# Antibody Fv design against a bacterial DUF559 domain-containing protein

The binder covers a surface of this bacterial DUF559 domain-containing protein where helices flank a short strand. Exposed aromatic and aliphatic side chains lie among charged ones, and the antibody meets them mostly through its light chain.

Target sequence: MIEGELAYPDLSWPELRVGLEYNGEIHLLDRRTYGTEMNRIRTFQDHGWDLNILVLDDLEDPALRWKWIQWLAEKLNRRSQRAG

Starting antibody: VH: DVQLQESGPSLVKPSQTLSLTCSVTGDSITSGSWSWIRKFPGNRLEYMGYVSYSGSTLYNPSLKSRISITRDTSKNQYYLDLNSVTTEDTATYYCANLRRNYWGQGTLVTVSA VL: DIVLTQSPATLSVTPGNSVSLSCRASQSVGFYLHWYQQKSHESPRLLIKYADIRESGIPSRFSGSGSGTDFTLSINSVETEDFGMYFCQQSFFSLSTFGGGTKLEIK

Backbone model:
């Protein structure tokens, strides 16, 4: 679904090119790790993916949880309508 | 009630190291990420970098050779060191935790001979 | 790194009128785009978080919209206390960035 050596997003709908990355904490501990993540995200975006990053703290805020649900529903619904 | 307070010199000479302290009360710096941000005289904001709950750091590439952010968890403080300053480093410096929306009041540091 | 471009640089408005401020990201930031107000000699004040969630205590005349690369802050019926600088900030990537700012001034 993604070219080359890149792995799928942690939770994904490849046929619709929608994905979620789970990031339980901010663990970009050095420049090399940060640069690799930036490039991976850019590669998904260049291949037409709607990609978002779920940070563990996002789950603690009810308003943000609802926004996540609405974002995902919108992206899946829009892409499903195009596919179907 | 969480408070962040910047402290340090208000005047630093060119080529010296600018050193600031952020004292945090009401929350522990072993949780979340703790940042330094500065505002230049032209009202431009620059994100300088952070130290995380684990002690890891990430710096703005424009500053990476000059900047160091450290912490002392026993004092619940974190620090900014910016070496080899020039007059272009004159700014108001803020400590902040952006995710929690915590900001210090800011401290103006002037770099002048 | 992610560049946030705010426009216009300066916006002159008569109190009571409505305005919109633009922020464009050089790469998608999802909905991790936040808006701050900063008045002279004050710390930045968070207005809108995550594109369209108003922070507690912020007047309802402030609202946000957008996702991905294009974001808007709207102020309905501008009041005299609203004049000052407005900044967008992204937190999608670990290294955060701020936009160049829009100055809202009285016409």

No experiment stands behind the structures or binding outcomes here; all are predictions. Numbering runs sequentially along each chain, and residues without a heavy-chain or light-chain label belong to the target. Each mutant is made from, and compared with, the best design so far, called the working design.

## 1. Heavy-chain p.Tyr53His

With heavy-chain p.Tyr53His, the binder is expected to bind about as tightly. In CDR-H2, the tyrosine rests against target Glu25 and hydrogen-bonds to it. Histidine keeps the bond but loses the packing, which suggests that the larger ring adds little. The replacement is not kept.

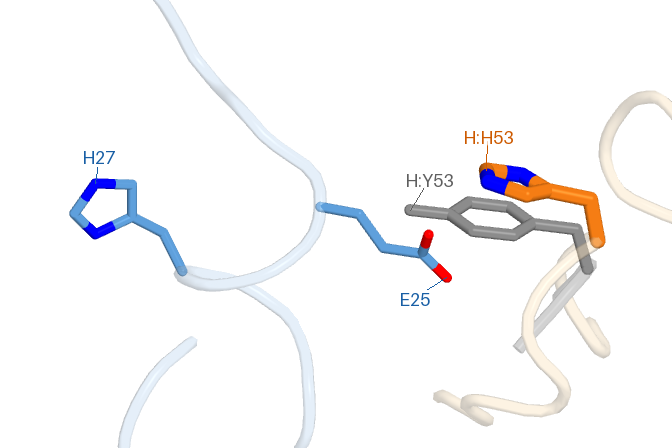
Heavy-chain p.Tyr53His beside target Glu25 and His27, with the old side chain gray, the new one orange and target residues blue. These views use one predicted model apiece and draw its polar contacts as dashes; a bond that most other predictions lack is treated as absent in the text.

## 2. Heavy-chain p.Ser52Ala/light-chain p.Tyr50Lys

The heavy-chain p.Ser52Ala/light-chain p.Tyr50Lys change decreases predicted affinity and is dropped. The serine only grazes target Ile26, whereas the CDR-L2 tyrosine lies against Leu64 and Lys67. Lysine would remove that ring and put like charges together, but the mutant has no reliable pose to confirm this.

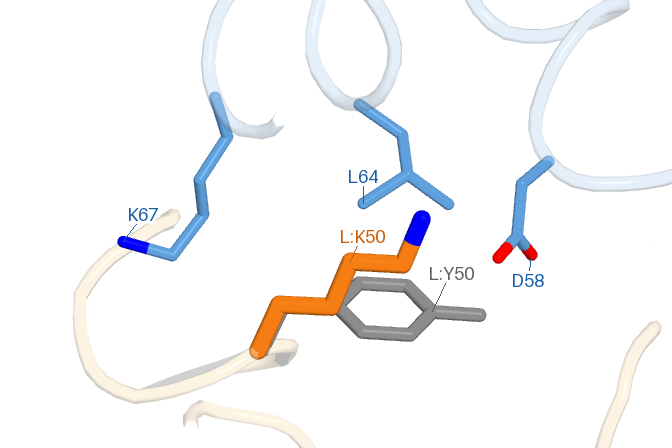
Light-chain p.Tyr50Lys, overlaid on the working design's pose, near target Asp58, Leu64 and Lys67.

## 3. Heavy-chain p.Ser52Ala/light-chain p.Tyr32Ser

The thing to know about heavy-chain p.Ser52Ala/light-chain p.Tyr32Ser is that it weakens the modelled interaction. In CDR-L1, the tyrosine contacts target Asn52 and hydrogen-bonds to Asp58, Trp68 and the Ile53 backbone. Serine is probably too short to span these, though the pose is uncertain and the alanine may contribute. Neither is kept.

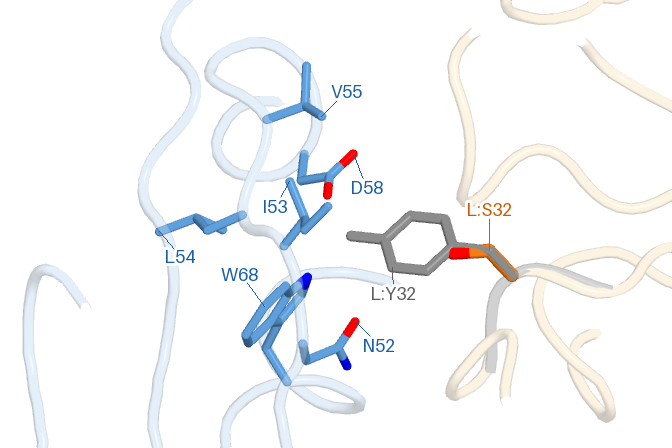
Light-chain p.Tyr32Ser, overlaid on the working design's pose, near target Asn52, Ile53, Asp58 and Trp68.

## 4. Heavy-chain p.Arg99Leu/light-chain p.Tyr32Asp

With heavy-chain p.Arg99Leu/light-chain p.Tyr32Asp, the binder is expected to bind less tightly. The CDR-H3 arginine forms a salt bridge with target Asp58, which leucine cannot do, and the new aspartate would bring negative charge toward that same residue. No dependable pose emerges, so either could be responsible. Both are discarded.

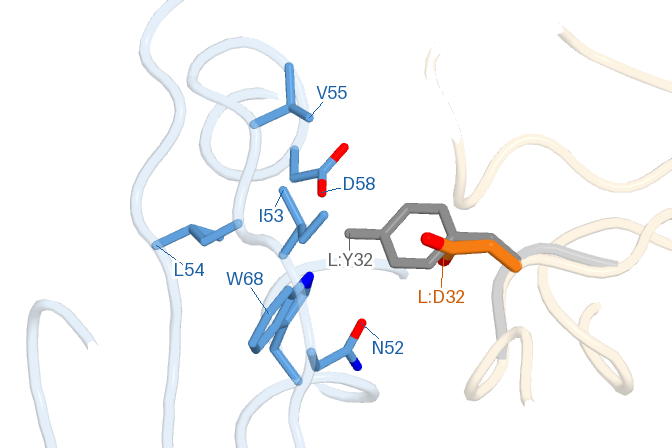
Light-chain p.Tyr32Asp, overlaid on the working design's pose, near target Asn52, Ile53, Asp58 and Trp68.

## 5. Light-chain p.Phe31Tyr

The light-chain p.Phe31Tyr change increases predicted affinity. The CDR-L1 phenylalanine sits among target Leu64, Lys67, Trp68 and Trp71. Tyrosine leaves Leu64 but holds the rest, adding hydrogen bonds to Asn52 and the Trp68 backbone. Its hydroxyl apparently suits the polar groups beside this aromatic patch, outweighing losses elsewhere, including the salt bridge from heavy-chain Arg99 to Asp58. This mutant becomes the working design.

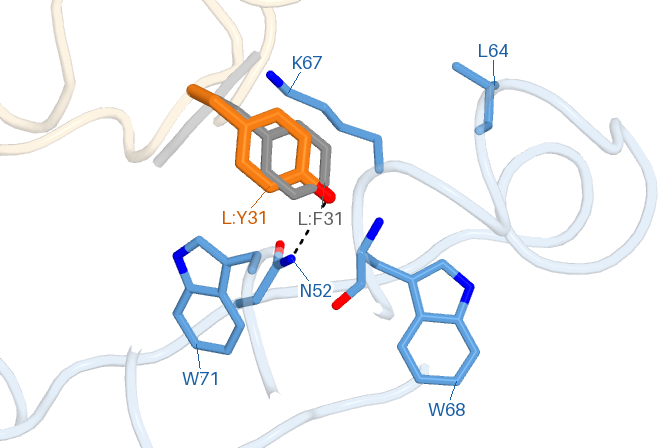
Light-chain p.Phe31Tyr among target Asn52, Leu64, Lys67, Trp68 and Trp71.

## 6. Heavy-chain p.Tyr53Arg/light-chain p.Tyr32Lys

Heavy-chain p.Tyr53Arg/light-chain p.Tyr32Lys strengthens the modelled interaction, and both replacements carry forward. The lysine gives up the light-chain tyrosine's contacts with target Asn52, keeps the bond to the Ile53 backbone and forms a salt bridge with Asp58. The arginine only brushes Glu25, where its predecessor sat firmly. The new charge pair is the likelier benefit, although neither replacement is tested alone.

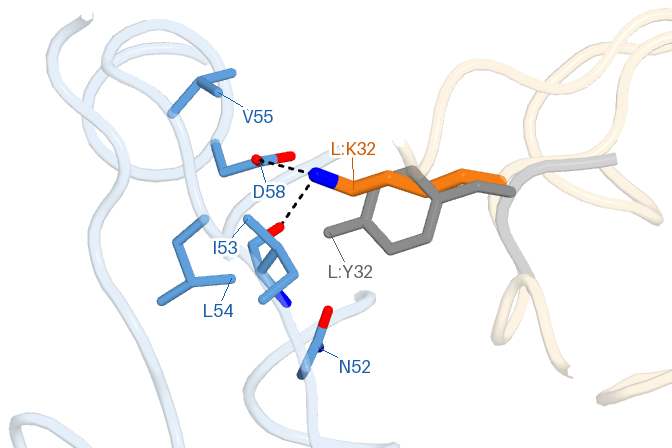
Light-chain p.Tyr32Lys near target Asn52, Ile53 and Asp58.

## 7. Light-chain p.Tyr31Phe

With light-chain p.Tyr31Phe, the binder is expected to bind less tightly. The ring still nestles against target Lys67, Trp68 and Trp71 and regains Leu64, but the hydrogen bond to Asn52 disappears. A restored salt bridge from heavy-chain Arg99 to Asp58 does not compensate. This reversal supports a role for the hydroxyl, and tyrosine stays.

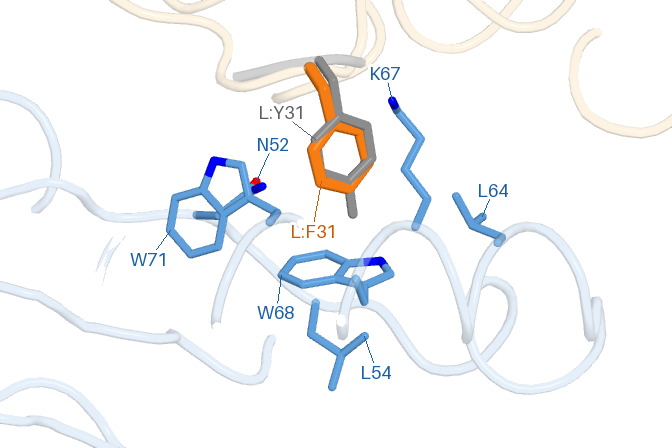
Light-chain p.Tyr31Phe among target Asn52, Leu64, Lys67, Trp68 and Trp71.

## 8. Light-chain p.Asp52Pro

The light-chain p.Asp52Pro change sharply decreases predicted affinity and is rejected. This CDR-L2 aspartate forms a salt bridge with target Lys67. Proline removes the charge and constrains the backbone; with no trustworthy pose, the two effects cannot be separated.

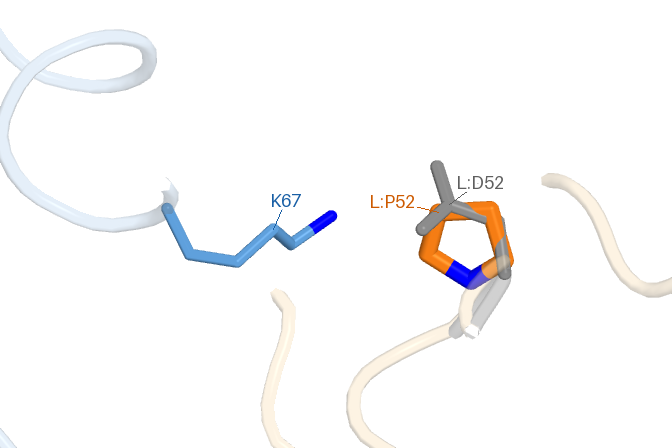
Light-chain p.Asp52Pro, overlaid on the working design's pose, beside target Lys67.

## 9. Heavy-chain p.Ser54Asn/light-chain p.Phe92Pro

The thing to know about heavy-chain p.Ser54Asn/light-chain p.Phe92Pro is that it greatly weakens the modelled interaction. The CDR-L3 phenylalanine lies on target Asn52 and Ile53, while proline makes only glancing contact with Ile26 and Ile53. The asparagine trades the serine's hydrogen bond to Glu25 for contact with Leu28. The binder shifts, plausibly because it has lost an aromatic support on the strand. Neither replacement is kept.

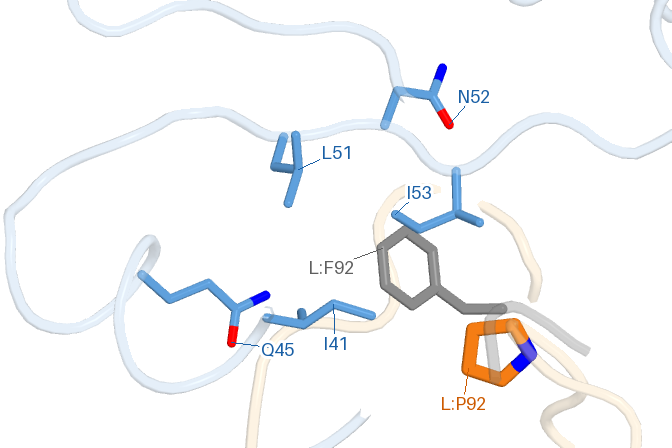
Light-chain p.Phe92Pro near target Ile41, Leu51, Asn52 and Ile53.

## 10. Light-chain p.Ser28Gly/p.Tyr31Thr

With light-chain p.Ser28Gly/p.Tyr31Thr, the binder is expected to bind far less tightly. The serine's backbone hydrogen bond to target Gln45 could survive in glycine, though the loop may loosen. Threonine cannot reproduce the tyrosine's broad contact with Trp68 and Trp71, making it the stronger suspect, but the pose is unresolved. The working design stands.

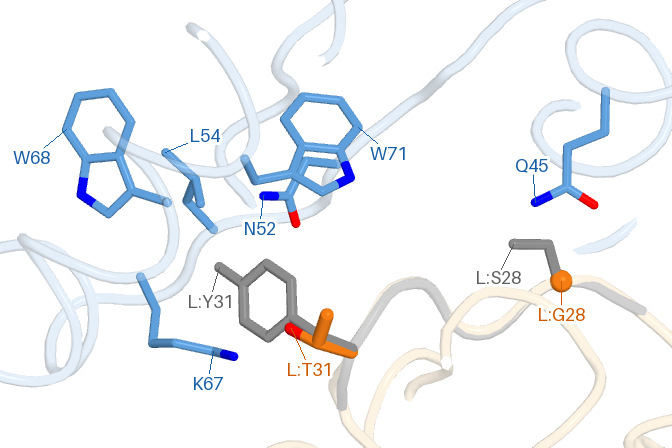
Light-chain p.Ser28Gly/p.Tyr31Thr, overlaid on the working design's pose, near target Gln45, Asn52, Trp68 and Trp71.

## 11. Light-chain p.Tyr31His/p.Ser94Leu

The light-chain p.Tyr31His/p.Ser94Leu change greatly decreases predicted affinity and is dropped. Histidine may be too small to cover the target's tryptophans and reach Asn52. In CDR-L3, the serine touches Tyr34 and hydrogen-bonds to Glu37, and leucine might crowd that site. The mutant cannot be placed reliably, so both explanations remain tentative.

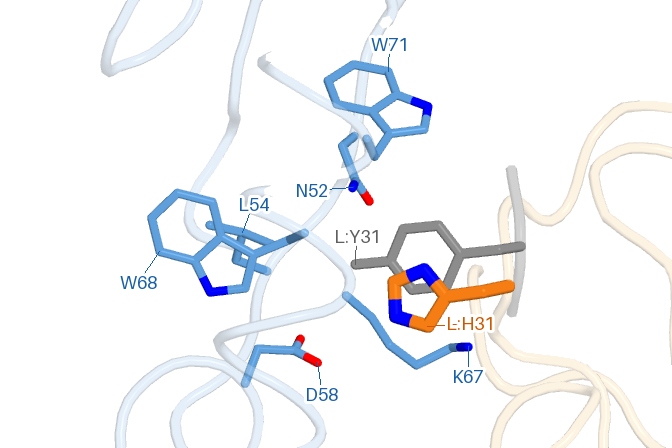
Light-chain p.Tyr31His near target Asn52, Lys67, Trp68 and Trp71.

## 12. Heavy-chain p.Ser56Lys/light-chain p.Ser94Pro

Heavy-chain p.Ser56Lys/light-chain p.Ser94Pro strengthens the modelled interaction. Proline gives up the bond to target Glu37 but fits against Met38 as well as Tyr34, and light-chain Phe93 gains contact with Ile53. The compact ring may suit this nonpolar spot and steady the loop. The CDR-H2 lysine reaches His27, whereas its predecessor only skimmed Leu28, so either replacement could help. Both join the working design.

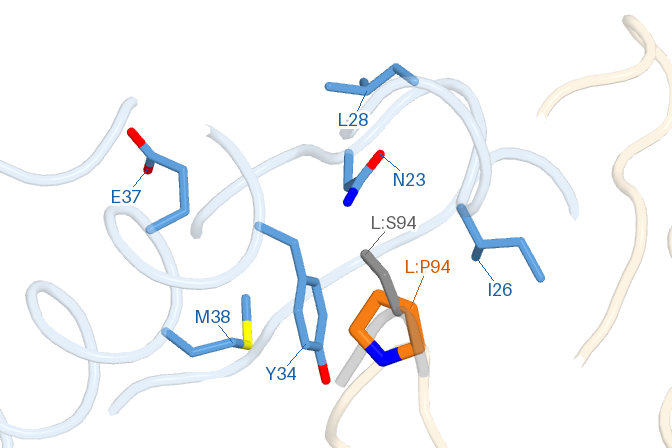
Light-chain p.Ser94Pro near target Tyr34, Glu37 and Met38.

## 13. Light-chain p.Gly30Ala

With light-chain p.Gly30Ala, the binder is expected to bind more tightly. The CDR-L1 glycine makes no lasting target contact, while alanine's methyl group meets Trp71. Light-chain Phe92 also gains contacts with Leu51 and Asn52. The methyl probably fills a small gap and may stiffen the loop. It carries forward.

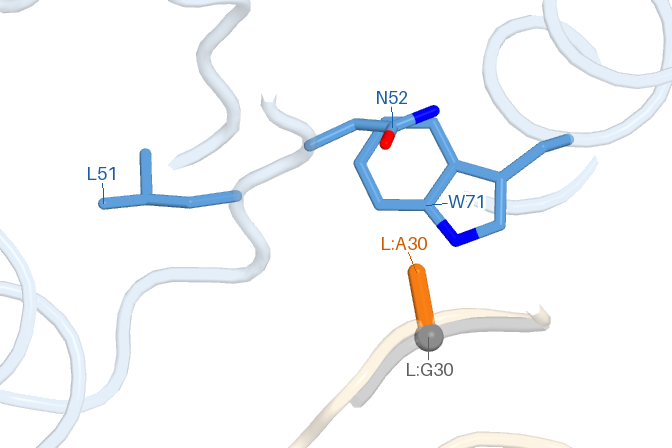
Light-chain p.Gly30Ala near target Leu51, Asn52 and Trp71.

## 14. Heavy-chain p.Ser52Leu/light-chain p.Lys32Arg

The heavy-chain p.Ser52Leu/light-chain p.Lys32Arg change hardly alters predicted affinity. Arginine preserves the lysine's links to target Asp58 and the Ile53 backbone and adds a hydrogen bond to Asn52. Leucine reaches Glu25 and Leu29, where serine had no stable contact. The contacts do not explain why these additions bring no gain. Neither is adopted.

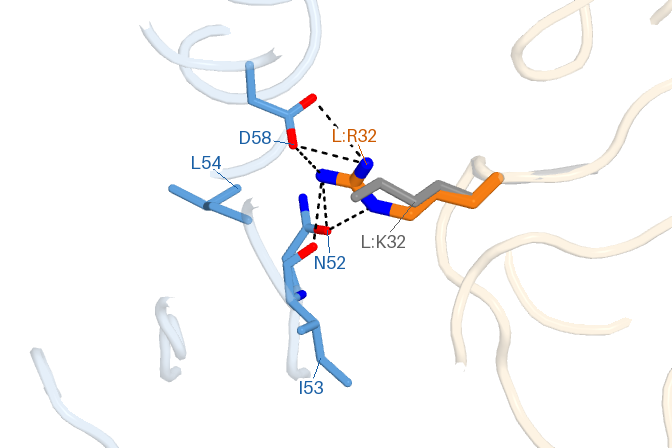
Light-chain p.Lys32Arg near target Asn52, Ile53 and Asp58.

## 15. Light-chain p.Asp52Pro

The thing to know about light-chain p.Asp52Pro in this newer background is that it again greatly weakens the modelled interaction. Proline scarcely reaches target Lys67, so the salt bridge is gone, and light-chain Tyr50 loses its backbone hydrogen bond to that lysine. The damage seems to extend along the loop. Aspartate stays.

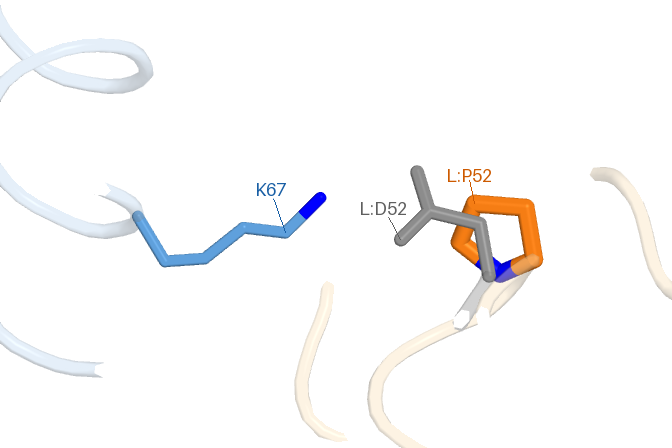
Light-chain p.Asp52Pro beside target Lys67.

## 16. Light-chain p.Leu95Val

With light-chain p.Leu95Val, the binder is expected to bind about as tightly. Both residues lean on target Tyr34 and hydrogen-bond to it through their backbone, so side-chain length seems to matter little at this CDR-L3 position. Leucine is retained.

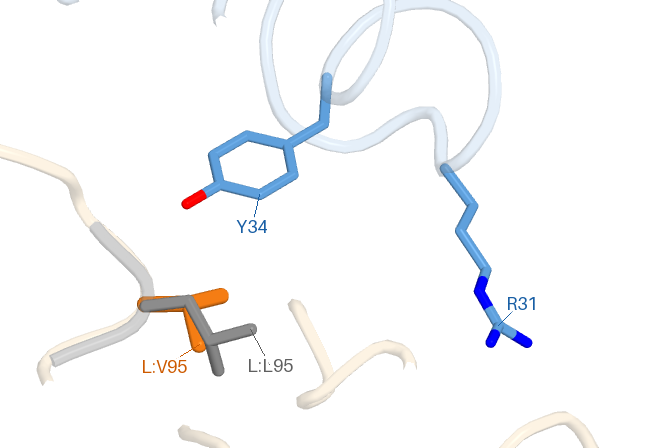
Light-chain p.Leu95Val near target Arg31 and Tyr34.

## The resulting design

The best design is mutant 13, carrying heavy-chain p.Tyr53Arg/p.Ser56Lys and light-chain p.Gly30Ala/p.Phe31Tyr/p.Tyr32Lys/p.Ser94Pro. It is predicted to bind far more tightly than the starting antibody, with moderate confidence in the modelled interface.

Final sequence: VH: DVQLQESGPSLVKPSQTLSLTCSVTGDSITSGSWSWIRKFPGNRLEYMGYVSRSGKTLYNPSLKSRISITRDTSKNQYYLDLNSVTTEDTATYYCANLRRNYWGQGTLVTVSA VL: DIVLTQSPATLSVTPGNSVSLSCRASQSVAYKLHWYQQKSHESPRLLIKYADIRESGIPSRFSGSGSGTDFTLSINSVETEDFGMYFCQQSFFPLSTFGGGTKLEIK

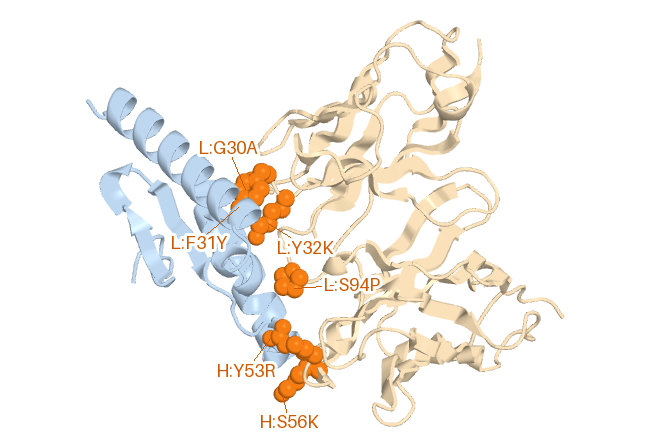
The whole final complex, with the target pale blue, the binder pale orange and side chains that differ from the start as orange spheres.

## What this target wants

The predictions favor an interface carried by the light chain. Against target Trp68 and Trp71, they prefer light-chain Tyr31, whose hydroxyl also reaches Asn52, with a small alanine at light-chain position 30. They favor a long, positive side chain at light-chain position 32, facing Asp58 and the Ile53 backbone, and aspartate at light-chain position 52, facing Lys67.

In CDR-L3, the favored design lays light-chain Phe92 and Phe93 across target Ile41 and Ile53, with light-chain Pro94 and either leucine or valine at light-chain position 95 against Tyr34. The heavy chain contributes less, chiefly through its Leu58 on target Tyr34 and its Arg99 paired with target Asp57.

The predictions most clearly disfavor proline at light-chain position 52 and loss of the light-chain Tyr31 hydroxyl. Evidence from paired replacements also argues against shrinking the ring at light-chain position 31, short or acidic residues at light-chain position 32, lysine at light-chain position 50 and proline at light-chain position 92.